# Reading a nanobody interface with a VbhA domain

A tryptophan on one of the target's helices lies against several side chains of the starting nanobody, amid a hydrophobic patch bordered by charges. The target is the antitoxin VbhA domain-containing protein from Suttonella indologenes. All structures and binding outcomes here are computed, not measured.

Target sequence: MTASPITAKEKRIRLIAVNQVLNVIRGKGYEPSPAMRAAYDRYINGEIEWDMCKELVKKIAAKESQQNKSISGK

Starting nanobody: DVQLVESGGGLVQAGGSLRLSCAASGFTFSKFVMYWGRQAPGKGREWVSGIDPSGGETAYASSVKGRFTISRDNAKNTLYLQMNNLKPEDTALYYCVKLDYGDDDDGKYYWFDAYWGQGTQVTVSS

Structure prediction before any mutation:
């Protein structure tokens, strides 16, 4: 059984916070991949918390950086 | 530089009240979601409450709902937590939290992170 969902108010607050961070990251020229956005969605929905979301996104970013070096980022 | 400085902690008897404050600087406070978190001795960090940029929408962990009230004063760049009907299990170091990003040393990729203040100690005696 999956964890119980958090309240709608908490989801909305998490969504706003994640979008604020993503806007800053995009302003630096970095576009999060679909895999990274999926991890953020898990945090927004209460499936994971801050530390786990950070760990997942760091691992995804490192993997995607290696793939871009190997086969061209297009 | 981002700074979050918590204050207002102390020793209080069960059933008592405290009001925590967090002075924020180094960013446009009124544009950001803010959180309170806490860490009890020997335990992991726990989310307590969150508030949207305007202060109009709030959310609480189930363990504190109905007892704690988060608020903010955007003119003073200050976040608040009113804690009522305190219990011994509320004993913890309380942190003001802003979500932010991290990067590698080379600036090649970015990730989701949290900025925690230094914390203010709340101790609830039975």
């Amino acid at each position: 059984m999956t964890a119980s969902p958090i309240t709608a108010k908490e989801k909305r607050i998490r969504l706003i916070a994640v979008n604020q961070v993503l806007n800053v990251i995009r302003g630096k020229g970095y576009e999060p991949s679909p895999a990274m956005r999926a991890a953020y969605d898990r945090y927004i929905n209460g499936e994971i918390e801050w530390d786990m979301c950070k760990e997942l996104v760091k691992k995804i970013a490192a993997k995607e950086s290696q793939q871009n070096k190997s086969i061209s980022g297009k | 530089d981002v700074q979050l400085v918590e204050s207002g902690g102390g020793l209080v008897q069960a059933g008592g009240s405290l009001r925590l404050s967090c002075a924020a600087s180094g960013f446009t406070f009124s544009k950001f979601v803010m959180y309170w978190g806490r860490q009890a001795p020997g335990k992991g960090r726990e989310w307590v409450s969150g508030i949207d940029p305007s202060g109009g929408e709030t959310a609480y962990a189930s363990s504190v709902k109905g007892r704690f009230t988060i608020s903010r004063d955007n003119a003073k760049n200050t976040l608040y937590l009113q804690m009522n009907n305190l219990k011994p299990e509320d004993t913890a170091l309380y942190y003001c939290v802003k979500l932010d990003y991290g990067d590698d040393d080379d600036g090649k990729y970015y990730w989701f992170d949290a900025y925690w203040g230094q914390g203010t100690q709340v101790t609830v005696s039975s």

Numbering runs sequentially along each chain, following no antibody scheme. Every change is in the nanobody, and each variant is built on and compared with the best design so far, initially the starting one.

## F32->Y/Y35->K/D52->S

In CDR1, F32 grazes target Q20, while Y35 rests on target I13 and W50 (that tryptophan) and hydrogen-bonds to Y43. D52 in CDR2 skims target I13 and I16. Do these changes improve recognition?

Prediction: No, recognition worsens. K35 keeps the hydrogen bond and pairs with target E10, but loses the packing and approaches the like-charged R14. That may be a poor trade, though the other changes could contribute.

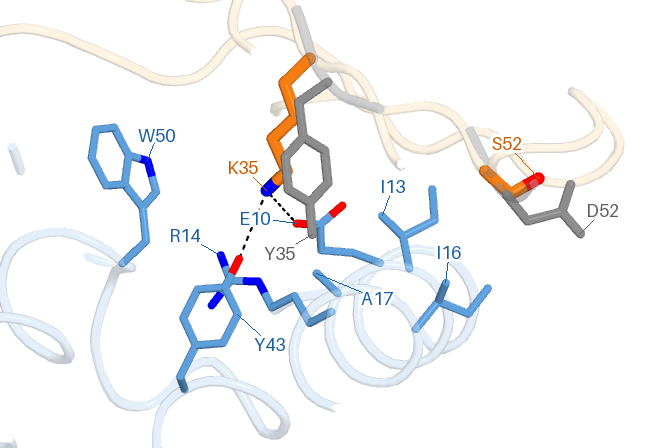
Y35->K and D52->S near target E10, I13, R14 and Y43, with old side chains gray, new ones orange and target residues blue. Throughout, dashed lines are the polar contacts of just the one model drawn; a bond that most other predictions lack is treated as absent in the text.

## I51->W/T58->F/K108->W

These residues make only glancing contact: I51 and T58 in CDR2 with target I13, T58 also with K9, and K108 in CDR3 with target Y30. Is binding worse or better with three aromatics?

Prediction: Much worse. No reliable bound arrangement emerges. The rings may crowd the interface or distort the loops.

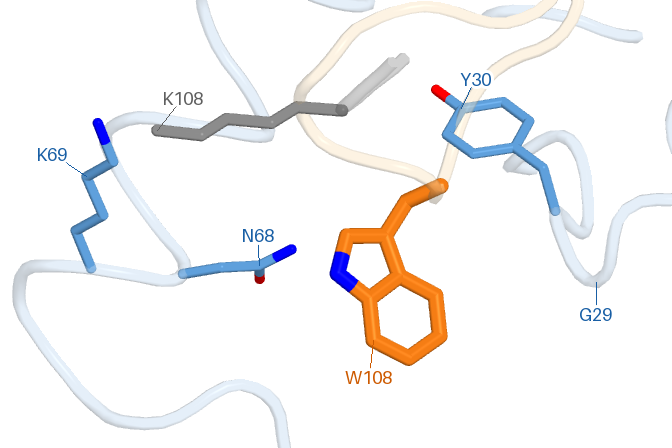
K108->W overlaid on the earlier design's pose, near target Y30, N68 and K69.

## E57->W

E57 in CDR2 lies against target K9 and I13 and forms a salt bridge with R12. Is the tryptophan variant worth pursuing?

Prediction: No, it binds far worse, and its placement is uncertain. This lone change suggests that a bulky, neutral ring cannot replace a flexible acid beside two positive residues.

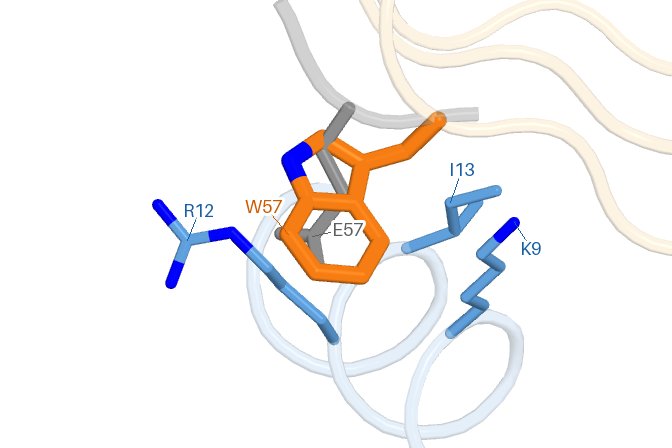
E57->W beside target K9, R12 and I13.

## D100->I/F112->H/D113->E

In CDR3, D100 brushes target V21, and D113 pairs with target K54. F112 nestles among target V18, V21, Y40, Y43, W50 and C53. Do these changes improve recognition?

Prediction: No, recognition worsens sharply. H112 retains only target V21, Y40 and C53, I100 makes no lasting contact, and E113 keeps the salt bridge. Polar histidine in a hydrophobic pocket is a plausible but unisolated cause.

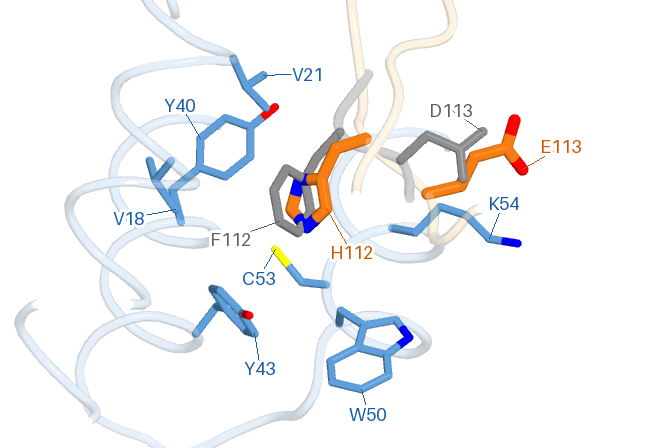
F112->H and D113->E with target V21, Y40, W50, C53 and K54.

## F32->L

F32 only just reaches target Q20. Is binding worse or better with leucine?

Prediction: Neither; essentially unchanged. L32 settles against that glutamine, but closer contact with a polar side chain apparently earns little. F32 stays.

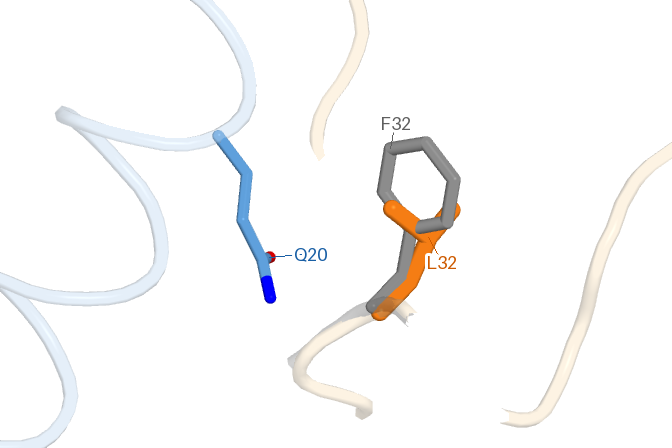
F32->L beside target Q20.

## A59->T

A59 in CDR2 sits against target K9 and E10. Is the threonine variant worth pursuing?

Prediction: Not for binding; it is about the same. T59 adds a hydrogen bond to target E10, while nanobody Y35 and W47 lose contacts, perhaps cancelling the gain.

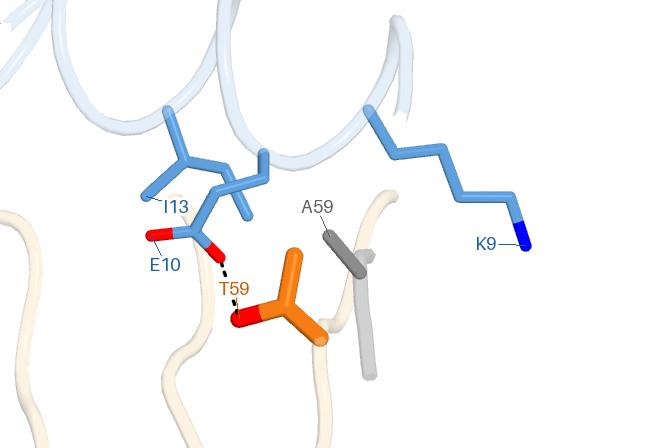
A59->T with target K9, E10 and I13.

## F32->Y/D52->S/D113->P

F32 and D52 touch the target lightly, whereas D113 lies against target K54 in a salt bridge. Do these changes improve recognition?

Prediction: No, recognition is far worse, with no dependable docking. Proline removes the charge and constrains the CDR3 backbone. The other two changes appeared earlier without so steep a fall, which casts suspicion on P113.

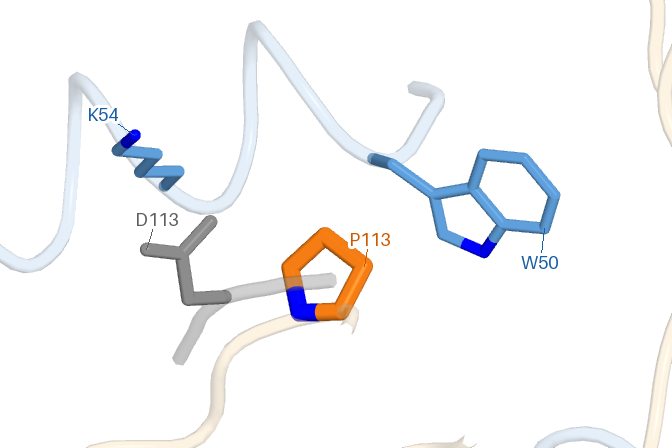
D113->P superimposed on the earlier design's pose, near target W50 and K54.

## K31->N/Y101->W/Y110->D

K31 in CDR1 hydrogen-bonds through its backbone to target Q20. In CDR3, Y101 covers target V24, I25 and K28, hydrogen-bonding to the lysine, and Y110 covers target I25, K28 and Y30. Is binding worse or better?

Prediction: Worse. N31 keeps the backbone bond, but W101 holds only target V24, and D110 gains a salt bridge to target K28 while losing Y30. The ion pair seemingly cannot repay the lost aromatic packing.

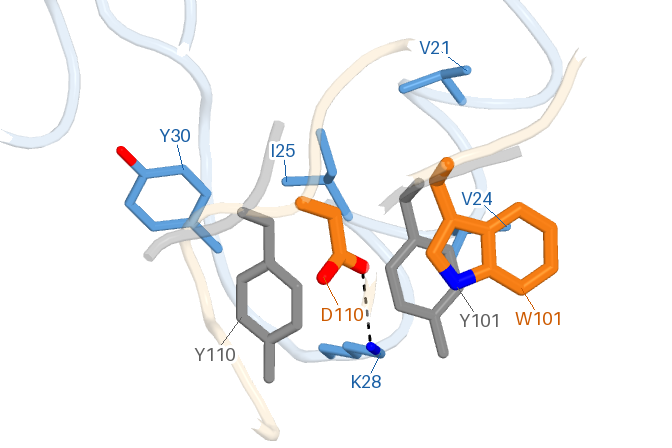
Y110->D and Y101->W with target V24, I25, K28 and Y30.

## Y35->G/E57->N/D113->T

Y35 contacts target I13, Y43 and W50, while E57 and D113 pair with target R12 and K54 respectively. Is this variant worth pursuing?

Prediction: No, it binds far worse, and the complex is unresolved. Removing a ring and both salt-bridging acids probably strips too much support, though their shares cannot be separated.

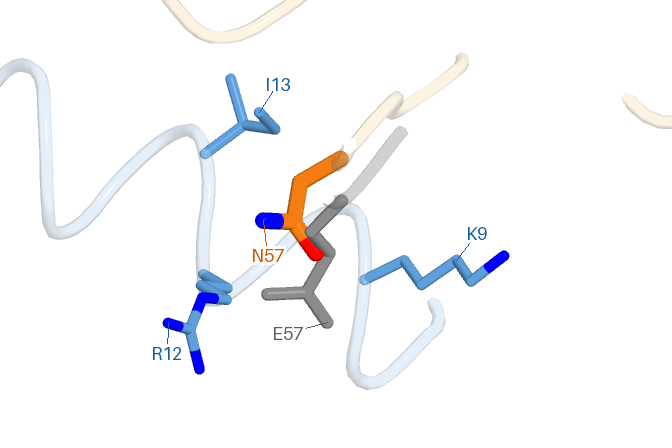
E57->N near target K9, R12 and I13.

## V97->P/Y109->E

At the base of CDR3, V97 touches target W50; farther along, Y109 lies on target Y30, A61 and S65. Do these changes improve recognition?

Prediction: No; recognition is largely unaffected. P97 has no steady contact, and E109 loses target Y30 but hydrogen-bonds to S65. Neither original side chain appears essential, though both stay.

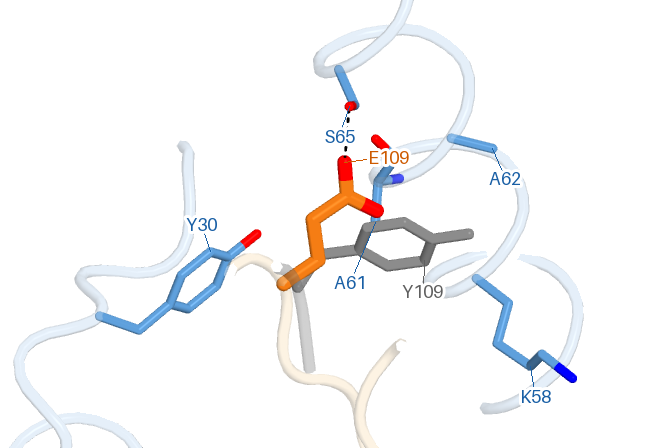
Y109->E with target Y30, A61 and S65.

## V33->K/Y109->L/F112->M

V33 in CDR1 fits against target I13, I16 and A17, its backbone bonding to Q20. Y109 lies by target Y30 and A61, and F112 fills the hydrophobic pocket. Is binding worse or better?

Prediction: Much worse, with no trustworthy pose. Pushing lysine's charge into a nonpolar patch is a likely problem, but the other changes may share the blame.

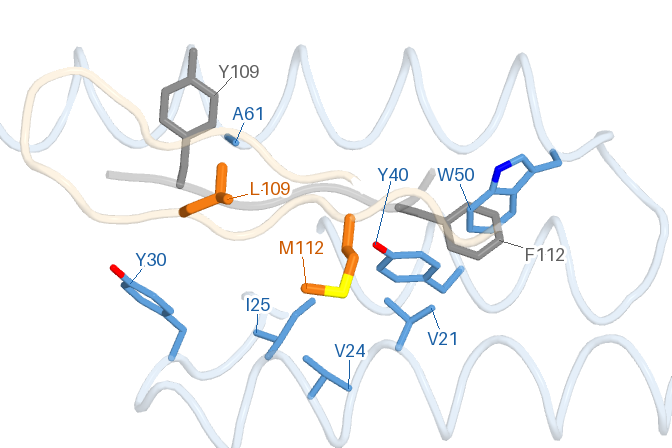
F112->M and Y109->L with target V21, Y30, Y40, W50 and A61.

## K108->G/F112->L

K108 skims target Y30, and F112 occupies the pocket lined by target V18, V21, Y40 and W50. Is this variant worth pursuing?

Prediction: Yes, it binds better and becomes the best design so far. L112 keeps those contacts, gives up target Y43 and C53, and adds a backbone hydrogen bond to Y40. Nanobody D104 now bonds to target S65, and D106 pairs with target K69. Leucine's shape, glycine's flexibility or both may let CDR3 settle more favorably.

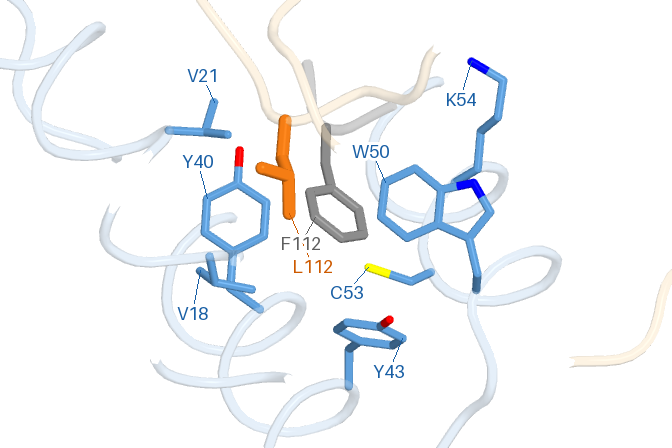
F112->L among target V18, V21, Y40, Y43 and W50.

## A114->M

A114 in CDR3 presents a methyl group to target W50. Does methionine improve recognition?

Prediction: Yes, recognition improves, and M114 is carried forward. It also rests on target W50, while nanobody L99 and Y101 gain target V21, and L112 and W116 leave the tryptophan. A longer, pliable hydrophobic chain probably covers that ring better.

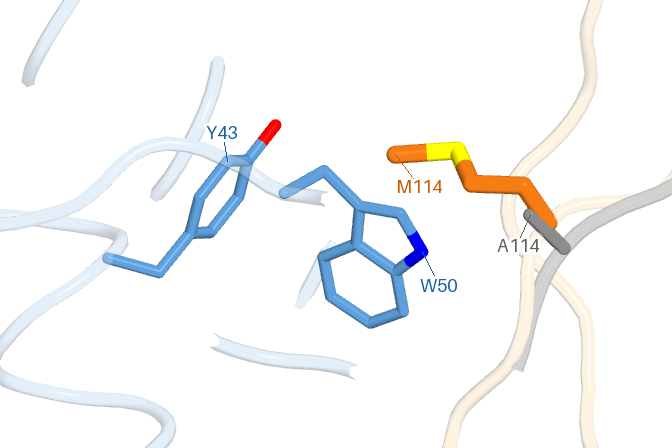
A114->M near target Y43 and W50.

## E57->D/M114->P

E57 lies along target K9, R12 and I13, paired with the arginine, and M114 rests on target W50. Is binding worse or better?

Prediction: Much worse. D57 keeps the salt bridge but loses packing on target K9 and R12; P114 still touches target W50. Shorter reach or a stiffened CDR3 may be responsible, but the contacts hardly explain so large a drop.

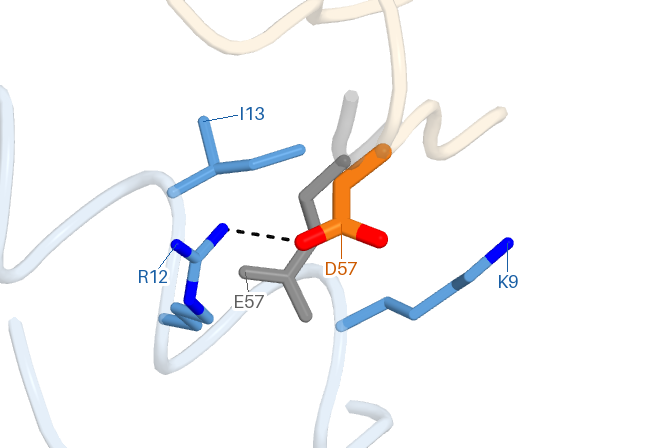
E57->D with target K9, R12 and I13.

## L112->G/D113->E

L112 now sits among target V18, V21, L22 and Y40, and D113 pairs with target K54. Is this variant worth pursuing?

Prediction: No, it binds worse. E113 preserves the salt bridge, but G112 merely skims the pocket and loses the backbone bond to target Y40. The emptied pocket is the likelier cause.

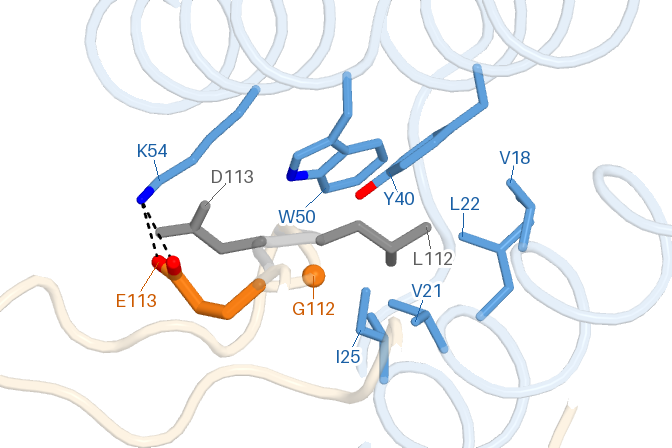
L112->G and D113->E with target V18, V21, L22, Y40 and K54.

## W111->A/D113->K

W111 in CDR3 lies on target V57 and A61, and D113 is paired with target K54. Do these changes improve recognition?

Prediction: No, recognition worsens. A111 touches target K58 instead, and K113 only brushes target W50 and K54. Lost hydrophobic cover and the reversed charge could both contribute.

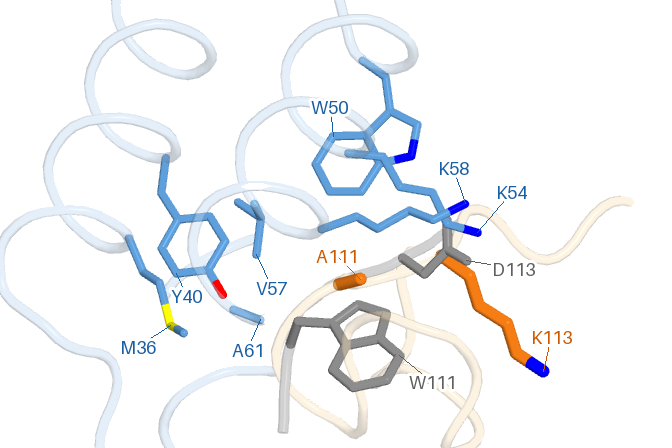
W111->A and D113->K with target W50, K54, V57, K58 and A61.

## Y109->Q

Y109 now spans target Y30, M36, A61 and E64, hydrogen-bonding to the glutamate. Is binding worse or better with glutamine?

Prediction: Neither; about the same. Q109 keeps target Y30 and A61 and bonds to the latter's backbone. As with glutamate earlier, a polar chain seems able to stand in for the ring. Y109 stays.

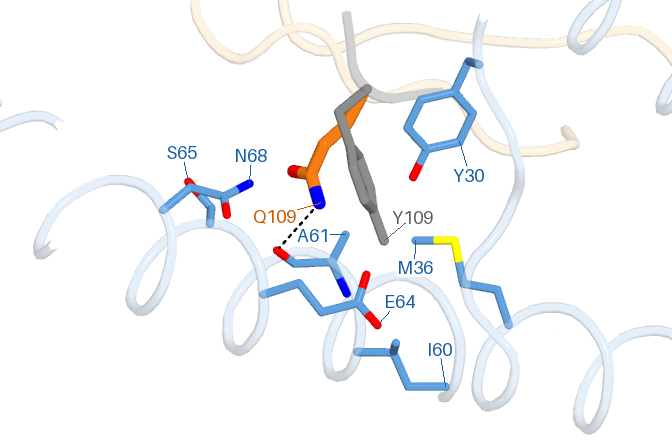
Y109->Q with target Y30, M36, A61 and E64.

## V33->H/G108->V

V33 nestles against target I13, I16 and A17, while G108 grazes target Y30. Is this variant worth pursuing?

Prediction: No, it binds far worse and has no well-defined placement. Like lysine, histidine is larger and more polar than valine and may not fit at 33. Valine at 108 could also restrict the loop.

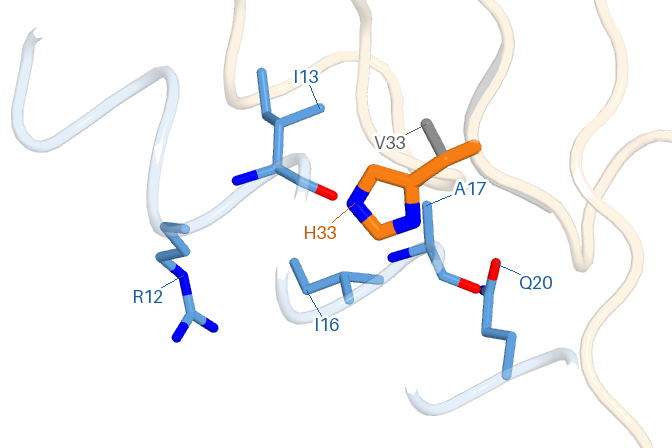
V33->H overlaid on the earlier design's pose, near target I13, I16, A17 and Q20.

## F32->Y/Y35->W/A59->V

At this point F32 rests on target Q20, Y35 only hydrogen-bonds to target Y43, and A59 touches target K9 and E10. Do these changes improve recognition?

Prediction: Yes, recognition improves, and all three are kept. Y32 stays on target Q20, W35 trades its hydrogen bond for packing on target A17, and V59 adds target I13. Fuller hydrophobic cover of this helix may outweigh the hydrogen bonds lost, including two from the CDR1 backbone to target Q20. No change can be credited alone.

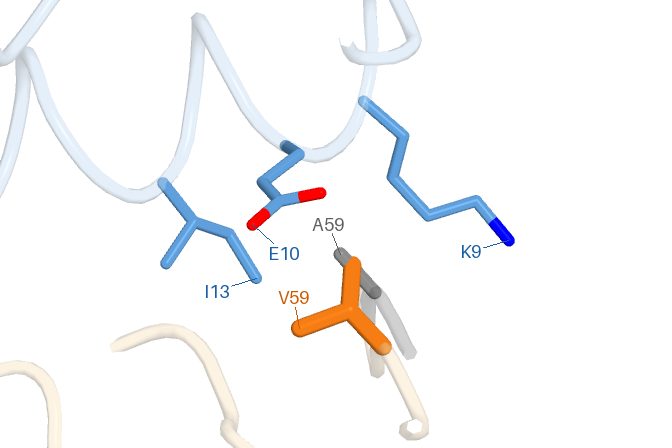
A59->V with target K9, E10 and I13.

## The overall best design

The best design carries F32->Y/Y35->W/A59->V/K108->G/F112->L/A114->M. It is predicted to bind far better than the start, with a confidently modelled interface.

Final nanobody: DVQLVESGGGLVQAGGSLRLSCAASGFTFSKYVMWWGRQAPGKGREWVSGIDPSGGETVYASSVKGRFTISRDNAKNTLYLQMNNLKPEDTALYYCVKLDYGDDDDGGYYWLDMYWGQGTQVTVSS

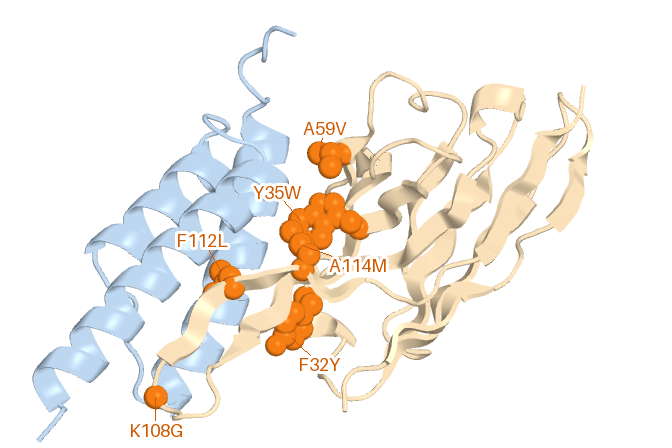
The whole final complex, with the target pale blue, the nanobody pale orange and side chains that differ from the start as orange spheres.

## What does this target want?

The predictions favor well-fitted hydrophobic side chains at the center: leucine at nanobody position 112 among target V18, V21, L22 and Y40, and methionine at 114 on target W50, supported by L99. Against the helix bearing target I13 and A17, they favor compact V33, with W35 and V59 alongside. Nanobody Y101 and Y110 cover target I25 and K28, and W111 covers target V57.

At the margins, they favor glutamate at 57 facing target R12 and an acid at 113 facing target K54. Glycine at 108 accompanies a predicted gain, while 32 and 109 tolerate some variety.

The predictions disfavor tryptophan at 57, larger polar residues at 33, histidine or glycine at 112, loss of the acid at 113, and piling bulky rings onto glancing contacts. Apart from the first, these warnings come from combined changes and are less certain. Throughout, an extra hydrogen bond or salt bridge offers little predicted benefit when it costs packing.